# Mutations in a nanobody against a Clostridium DUF3168 protein

The target is a DUF3168 domain-containing protein from Clostridium.

Target sequence: MIPFLIELTKEFKKVCKESYLEINTSEKVIYPYLTFSYSSEILENKREGFYIEVDIFDSCGADTLKLEQLTEDIRQHFLKSSILTEKVLLQFKVGSRRMIPTTNKHIKRRWLQLYCKVDWRE

Starting nanobody, numbered sequentially along the chain: QLQLVESGGGLVQAGGSLRLSCTASGSGYYMGWFRQGPGKEREFVAVINWSSGRTYYVDSVKGRFTISRDNAKNTLYLQMNSLKSEDTAVYYCAATGDDYIKSFDYWGKGTRVTVSS

A model of the two together, with the target as the first chain:
């Protein structure tokens, strides 16, 4: 597993216990949970940038206050955040935020975009 | 309602291979395999994004197991190679719905795999 994904997963779990790459793989779903996915681009001088898409799901009906707060907590966690390890330097930025409708009216979904510039130290 | 039927389980010696199949009445956004060993909770094994074909595995099976699909037959496969005794479990096919909620809602009844040493 590349060091980027290890560190990214650790950071998501600091703000949402139920954090998963791509899809919630637990047997029993606990709300709220988030999933994240990424796509990469090659930057100049062998650096990489990662666009990270975050989906946050909650079973909250009409009262979405806790979901909105969780979404904001995630956004604040990554706002101008940096992580330095022996193997990588990660620098985060926060992008767009959206409500995304679901066909199940009892499950609410929020979407958040992050960007991460990665400098490989080894 | 998405219906999932597993087959292909059986008894196999350590180091051997088996291929599991799951026939589905339709497709989910993600489909995958879970397993439940004796006295253990059900655990994730592998998942495939049905449209893109992108796959994800639990670390303990990487390089040994391969998930794949046949869209024309609505069939999910798990090729299991280099089997170990700790792979002994009931294997369950699972799927998300078509509602883009990224969690598994539909489950098969399971197929038993026993790996003897």
């Amino acid at each position: 597993m590349i060091p980027f994904l290890i560190e990214l997963t650790k950071e998501f779990k600091k703000v949402c216990k139920e954090s998963y790459l791509e899809i919630n793989t637990s047997e029993k779903v606990i709300y709220p949970y988030l999933t994240f996915s990424y796509s990469s681009e090659i930057l100049e001088n062998k650096r990489e940038g990662f666009y990270i898409e975050v989906d946050i799901f909650d079973s909250c009906g009409a009262d979405t206050l806790k979901l909105e707060q969780l979404t904001e907590d995630i956004r604040q966690h990554f706002l101008k955040s940096s992580i330095l390890t022996e193997k990588v330097l990660l620098q985060f930025k926060v992008g767009s935020r959206r409500m995304i409708p679901t066909t199940n009216k009892h499950i609410k979904r929020r979407w958040l975009q992050l960007y991460c510039k990665v400098d490989w130290r080894e | 309602q998405l219906q999932l039927v597993e087959s292909g389980g059986g008894l196999v010696q350590a180091g051997g291979s088996l291929r599991l199949s799951c026939t589905a009445s339709g497709s989910g956004y993600y489909m995958g395999w879970f397993r439940q060993g004796p006295g253990k909770e059900r655990e994730f094994v592998a998942v495939i994004n049905w449209s893109s074909g992108r796959t994800y595995y639990v670390d303990s099976v990487k390089g040994r197991f391969t998930i794949s699909r046949d869209n024309a037959k609505n069939t999910l496969y798990l090729q299991m190679n280099s089997l170990k005794s700790e792979d002994t479990a009931v294997y369950y096919c699972a799927a998300t719905g078509d509602d883009y909620i990224k969690s598994f809602d539909y489950w098969g009844k399971g197929t038993r795999v026993t790996v003897s040493s």

All structures and effects on binding described here come from computational predictions of the complex, not from measurements.

## Lys102 to Asn and Phe104 to Ser

The binder's Lys102 forms a salt bridge with target Asp55 and lies against target Ile23, Thr35 and Phe57, while its Phe104 also rests on Ile23. What happens when they become Asn and Ser?

The pair is predicted to weaken binding greatly, so the starting design remains the running best. The variant cannot be placed reliably on the target. Two short polar side chains probably give up too much nonpolar contact, along with the charge.

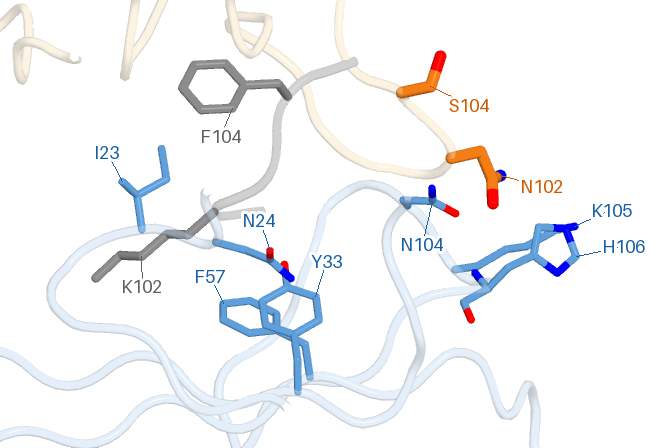
Lys102 to Asn and Phe104 to Ser, overlaid on the earlier pose, with old side chains gray, new ones orange and target residues, including Ile23, Tyr33 and Phe57, blue. In every panel, a dashed line is a polar contact in that particular model; the text follows the consensus of the predictions, so the two can differ.

## Val47 to Ile and Phe104 to Tyr

Val47 and Phe104 of the binder both touch target Ile23. How does the design fare with an extra carbon on one and a hydroxyl on the other?

These mutations are predicted to destabilize the complex and are dropped. No dependable binding geometry emerges, so crowding around Ile23 is only a possible explanation.

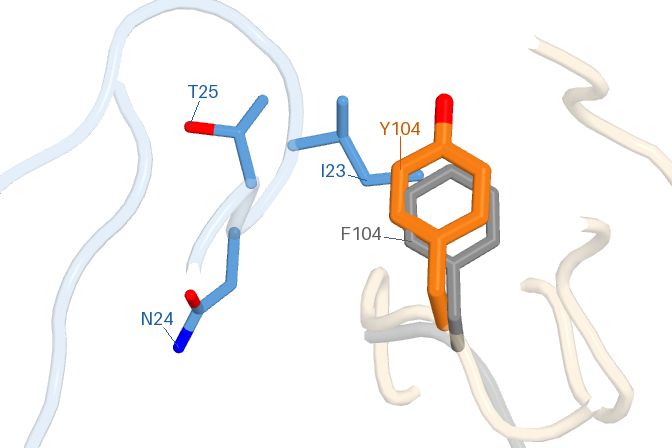
Phe104 to Tyr beside target Ile23, Asn24 and Thr25.

## Tyr56 to Arg and Asp99 to Arg

The binder's Tyr56 lies against target Leu21 and Glu22, hydrogen bonding to the latter, and its Asp99 grazes target Thr103 and Asn104. What do two arginines do here?

Together they are predicted to strengthen binding, and both enter the running best. Arg56 touches Leu21 and hydrogen bonds to its backbone, whereas Arg99 only brushes target Arg109. Binder Arg54 also trades a hydrogen bond to target Tyr38 for a salt bridge with Glu22. The new polar contacts may explain the gain, though this step cannot divide the credit.

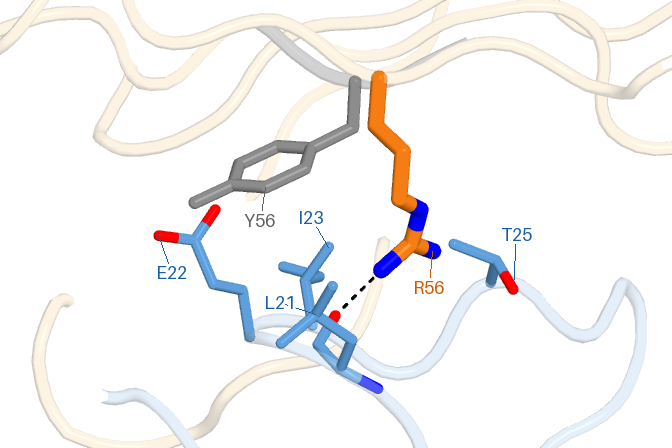
Tyr56 to Arg near target Leu21, Glu22 and Ile23.

## Gly28 to Thr

Gly28 of the binder has no lasting contact with the target. Does a threonine there matter?

It is predicted to stabilize the complex and is carried forward. Thr28 makes no lasting contact either, so the interface offers no explanation. Threonine may restrict a loop that glycine leaves flexible.

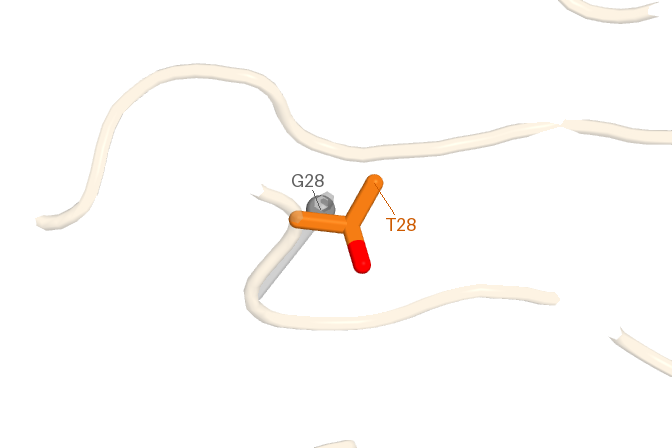
Gly28 to Thr, with no target residue near enough to show.

## Tyr100 to Glu

The binder's Tyr100 hydrogen bonds through its backbone to target Arg109. What follows from placing a glutamate near that arginine?

Binding is predicted to weaken, and Tyr100 stays. Glu100 loses the backbone bond and only skims target Phe57 and Arg109. A ring may hold this part of the loop in place better than a flexible acid does.

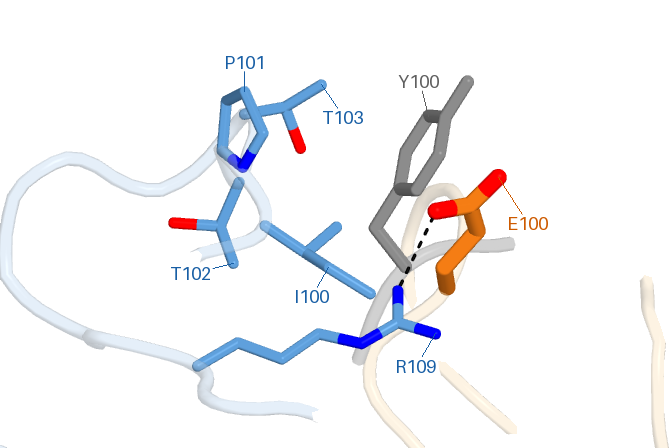
Tyr100 to Glu with target Thr102, Thr103 and Arg109.

## Ser103 to Val

Ser103 of the binder is in light contact with target Ile23, Asn24, Val29 and Tyr33. How does a larger, nonpolar valine suit this space?

The mutation is predicted to destabilize the complex and is set aside. Val103 sits more closely against Asn24, Val29 and Tyr33, but binder Lys102 loses contact with target Phe57. Filling the space may displace the neighboring residues.

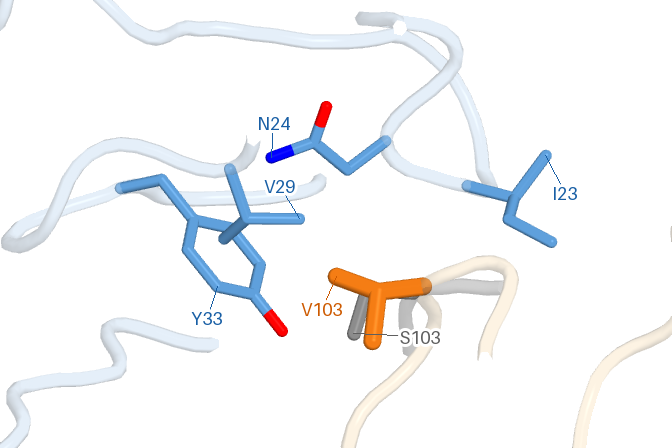
Ser103 to Val among target Ile23, Asn24, Val29 and Tyr33.

## Asp98 to Leu

The binder's Asp98 rests against target Thr103 and hydrogen bonds to it. What is the effect of leucine?

Leucine is predicted to weaken binding, leaving the running best unchanged. It makes only glancing contact with target Thr103 and Asn104. A bulky hydrocarbon probably suits this polar loop poorly.

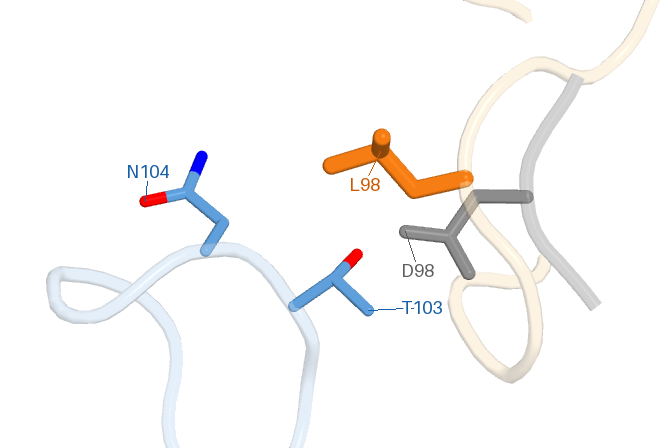
Asp98 to Leu beside target Thr103 and Asn104.

## Tyr30 to Arg and Asn49 to Gln

On the binder, Tyr30 lies over target Glu22 and Ile23, and Asn49 just reaches Glu22. How do arginine and glutamine fare next to this acidic residue?

The step is predicted to destabilize the complex, and neither mutation is kept. Arg30 still touches Ile23 but forms no salt bridge with Glu22, and Gln49 has no persistent partner. Losing the ring is a plausible cause, although Gln49 may contribute.

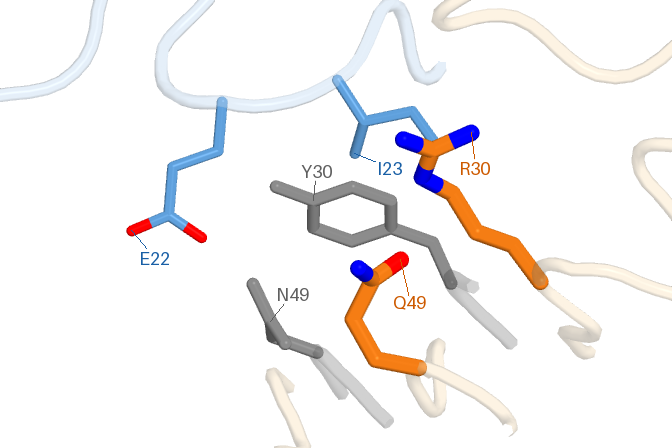
Tyr30 to Arg and Asn49 to Gln near target Glu22 and Ile23.

## Thr96 to Phe and Ile101 to Val

The binder's Thr96 grazes target Ile23, and its Ile101 leans on target Thr102. What comes of enlarging the first and trimming the second?

This combination is predicted to destabilize the complex severely and is discarded. Phe96 now presses against Ile23, and Val101 meets target Ile107 instead of Thr102. The ring may be too large or the valine too short, but the contacts do not settle which.

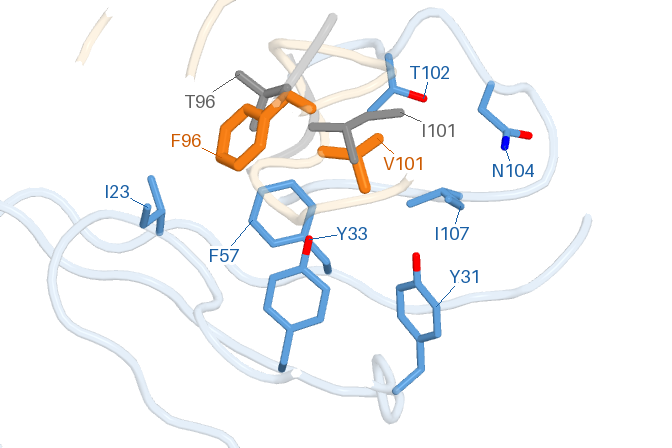
Thr96 to Phe and Ile101 to Val with target Ile23, Phe57, Thr102 and Ile107.

## Arg56 to Tyr and Ser103 to Leu

Arg56 of the binder hydrogen bonds to the backbone of target Leu21, while its Ser103 lightly touches the patch around target Val29 and Tyr33. What if tyrosine returns at 56 and leucine occupies 103?

Binding is predicted to weaken sharply, so both old residues stay. Tyr56 touches target Leu21 and Glu22 without the backbone bond, Leu103 meets Val29 and Tyr33, and binder Arg42 loses its salt bridge to target Glu27. The missing bonds and the bulk at 103 could both contribute.

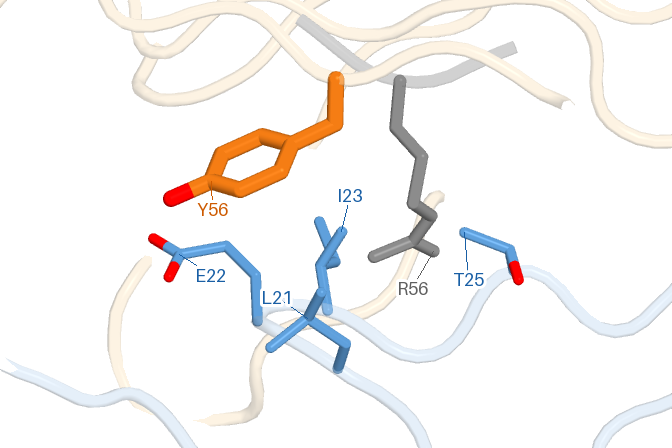
Arg56 to Tyr beside target Leu21, Glu22 and Ile23.

## Lys102 to Leu

The binder's Lys102 lies against target Thr35 and Phe57 and pairs with target Asp55, but it also sits near the target's positive Arg109. How does an uncharged leucine compare?

The swap is predicted to weaken binding and is not retained. Leu102 preserves the Thr35 and Phe57 contacts and a backbone hydrogen bond with target Asn24, but cannot form the salt bridge. The charged tip thus seems worth more than any repulsion from Arg109 costs.

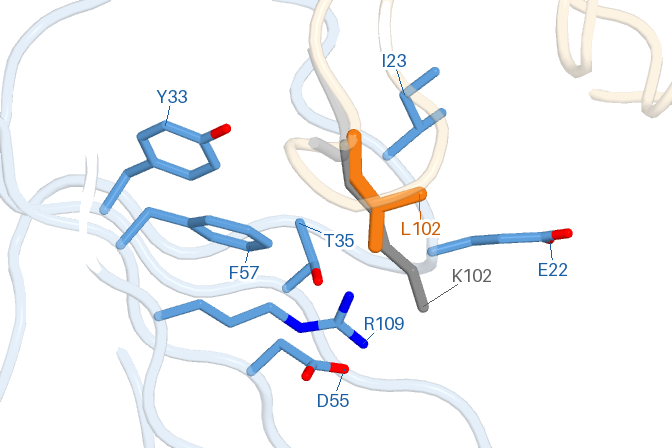
Lys102 to Leu among target Thr35, Asp55, Phe57 and Arg109.

## Arg56 to Tyr and Asp98 to Ser

The binder's Arg56 and Asp98 hydrogen bond to target Leu21 and Thr103, respectively. What results when tyrosine and serine replace them?

The two are predicted to destabilize the complex greatly, and the running best stands. The variant has no trustworthy bound arrangement to inspect. Both steps that restore Tyr56 fare very poorly, which suggests that Arg56 matters, although neither tests it alone.

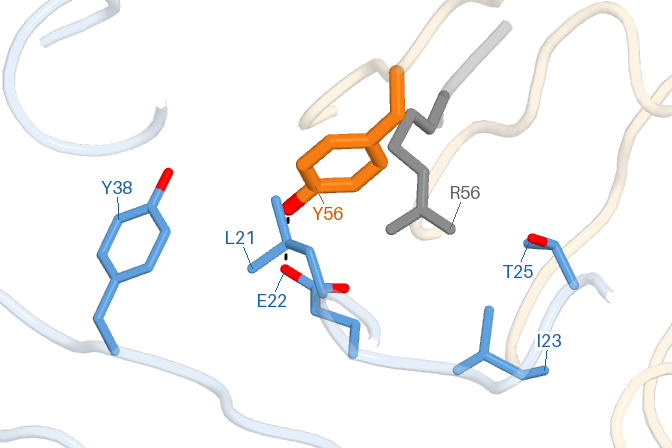
Arg56 to Tyr with target Leu21, Glu22 and Tyr38.

## Asp98 to Asn

Asp98 of the binder touches target Thr103 and shares a hydrogen bond with it. What does a neutral amide of the same size do?

Asparagine is predicted to strengthen binding and joins the running best. It keeps a bond to Thr103 and adds one to the backbone of target Thr102. Unlike aspartate, its side chain can donate hydrogen bonds, though simply removing the charge may be what helps.

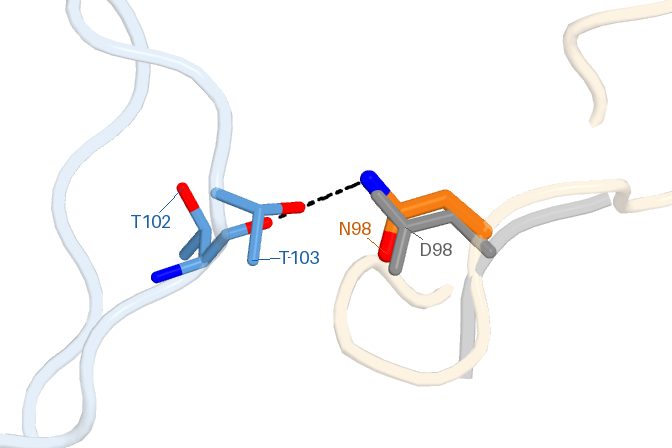
Asp98 to Asn beside target Thr102 and Thr103.

## Ser103 to Phe

The binder's Ser103 still only brushes target Ile23, Asn24, Val29 and Tyr33. How is an aromatic ring received there?

Phenylalanine is predicted to destabilize the complex, so serine remains. Phe103 rests on Val29, while binder Phe34 loses contact with target Ser26 and Glu27. As with valine, extra bulk here appears to disturb the fit elsewhere.

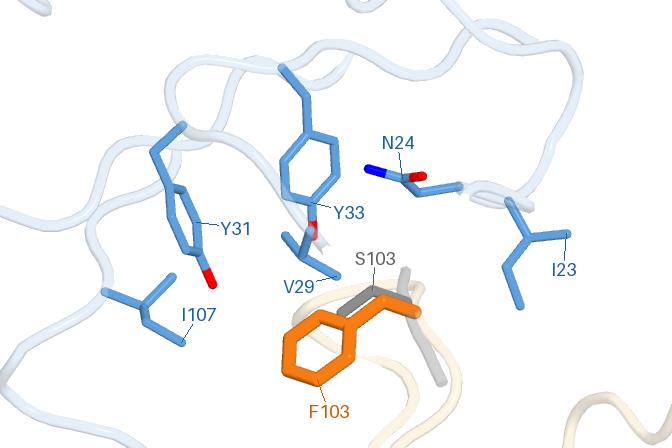
Ser103 to Phe among target Ile23, Asn24, Val29 and Tyr33.

## Tyr30 to Ser

In the running best, Tyr30 lies against target Ile23. What happens with serine, which offers a hydroxyl without the ring?

The mutation is predicted to weaken binding and is dropped. Ser30 hardly reaches Ile23, and the salt bridge from binder Arg42 to target Glu27 disappears. Serine is probably too small to replace the ring's nonpolar surface.

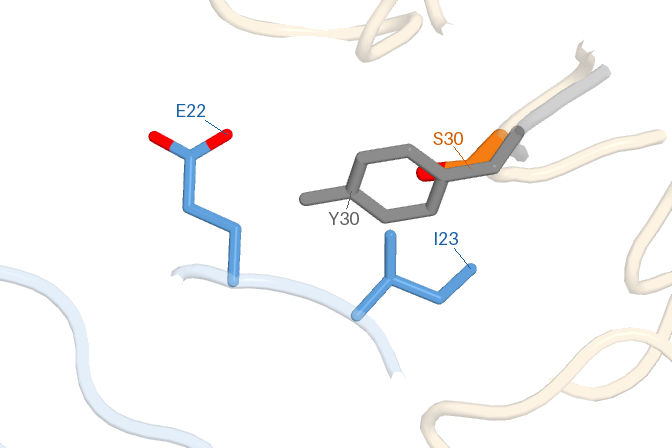
Tyr30 to Ser near target Glu22 and Ile23.

## Thr96 to Leu and Tyr100 to His

The binder's Thr96 skims target Ile23, while its Tyr100 rests on target Thr102 and Thr103 and bonds through its backbone to target Arg109. How do leucine and histidine perform in their places?

They are predicted to stabilize the complex, and both are carried forward. Leu96 makes fuller contact with Ile23, and His100 retains the tyrosine's contacts. Binder Tyr30 gains a hydrogen bond to target Glu22 and binder Ile101 meets target Phe57, although the salt bridge to target Glu27 is lost. Better burial of Ile23 is a plausible reason, but either mutation could be responsible.

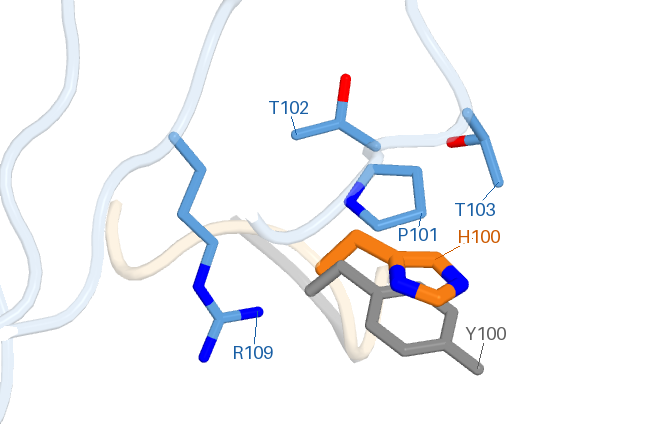
Tyr100 to His with target Pro101, Thr102, Thr103 and Arg109.

## Asn98 to Ser

Asn98 of the binder hydrogen bonds to target Thr103. What changes with the shorter serine?

Predicted binding is essentially unchanged, and the running best keeps Asn98. Ser98 has no lasting target contact, while binder Arg99 gains a backbone hydrogen bond to target Arg109. The Thr103 bond therefore looks dispensable here, and being small, polar and neutral may matter more.

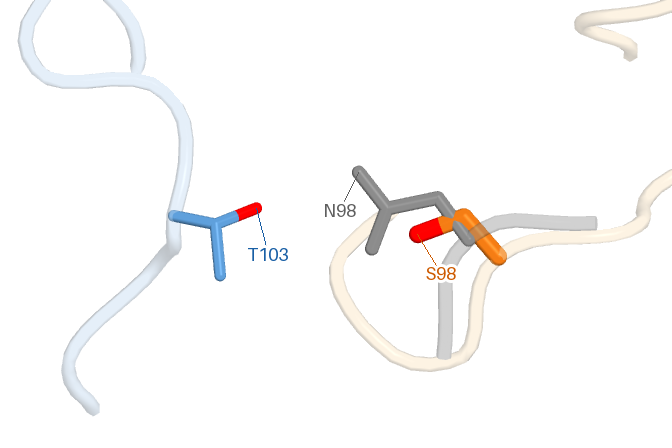
Asn98 to Ser beside target Thr103.

## Leu96 to Met

The binder's Leu96 sits against target Ile23. How does unbranched methionine compare?

Methionine is predicted to weaken binding, so leucine stays. Met96 also touches Ile23, but binder Lys102 and Ser103 lose hydrogen bonds to target Tyr33, and binder Ile101 leaves target Phe57. Lys102 regains its salt bridge with target Asp55, apparently without making up the difference. Leucine's shape may seat the loop better.

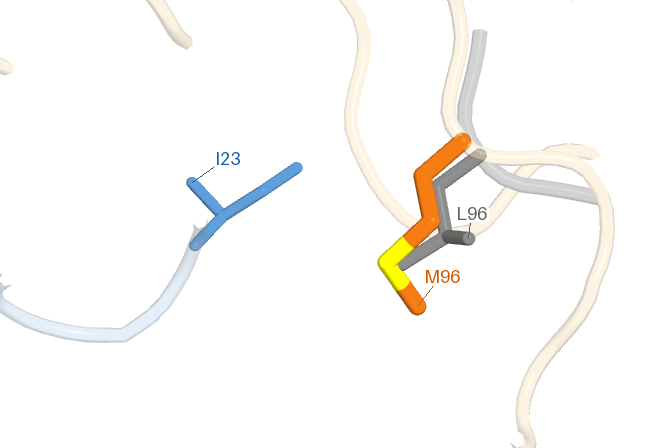
Leu96 to Met next to target Ile23.

## Tyr30 to Arg

Tyr30 of the binder now covers target Glu22 and Ile23 and hydrogen bonds to Glu22. What does arginine do as the only mutation?

It is predicted to destabilize the complex drastically and is rejected. No reliable placement on the target is found. Since every variant lacking Tyr30 loses ground, its ring and hydroxyl probably suit this site better than a positive charge does.

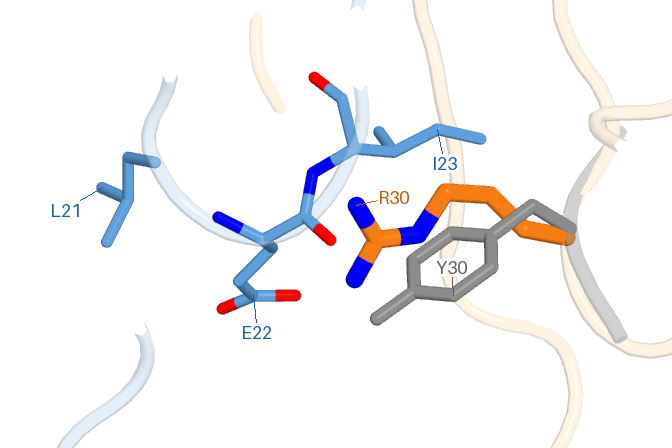
Tyr30 to Arg, overlaid on the earlier pose, near target Leu21, Glu22 and Ile23.

## What this target wants from a binder

The highest-ranked variant in the series is: QLQLVESGGGLVQAGGSLRLSCTASGSTYYMGWFRQGPGKEREFVAVINWSSGRTRYVDSVKGRFTISRDNAKNTLYLQMNSLKSEDTAVYYCAALGNRHIKSFDYWGKGTRVTVSS

It carries Gly28 to Thr, Tyr56 to Arg, Thr96 to Leu, Asp98 to Asn, Asp99 to Arg and Tyr100 to His. Together these are predicted to strengthen binding greatly over the start, with a confidently modelled interface.

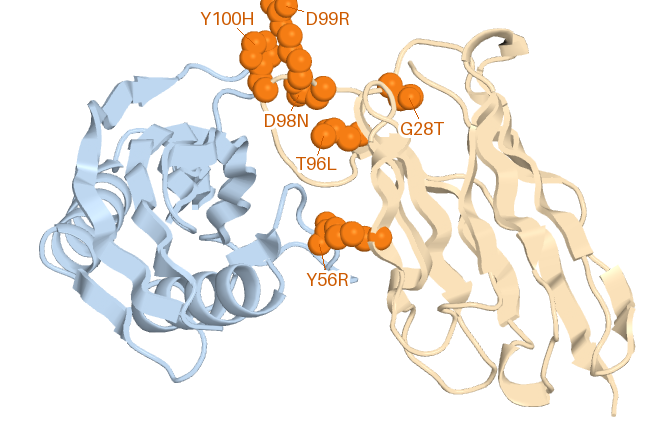
The whole final complex, with the target pale blue, the binder pale orange and side chains that differ from the start as orange spheres.

The predictions favor a close nonpolar fit around target Ile23, supplied by the binder's Tyr30, Leu96 and Phe104. Beside it, they favor hydrogen bond donors: binder Arg56 for the backbone of target Leu21, and binder Tyr30 and Arg54 for target Glu22.

Along the binder's long loop, the favored pattern is a small neutral polar residue at 98, a ring at 100 against target Thr102 and Thr103, and Ile101 and Lys102 against target Phe57. Lysine is preferred to leucine at 102, even though its salt bridge is absent from the final model. Position 103 does best as a small serine beside target Tyr33, and away from the interface threonine is preferred to glycine at 28.

The predictions argue against bulk at binder position 103, leucine at 98, glutamate at 100, methionine in place of Leu96, and arginine or serine in place of Tyr30. Replacing the binder's Arg56, Ile101 or Phe104 also looks risky, though that evidence comes only from paired mutations.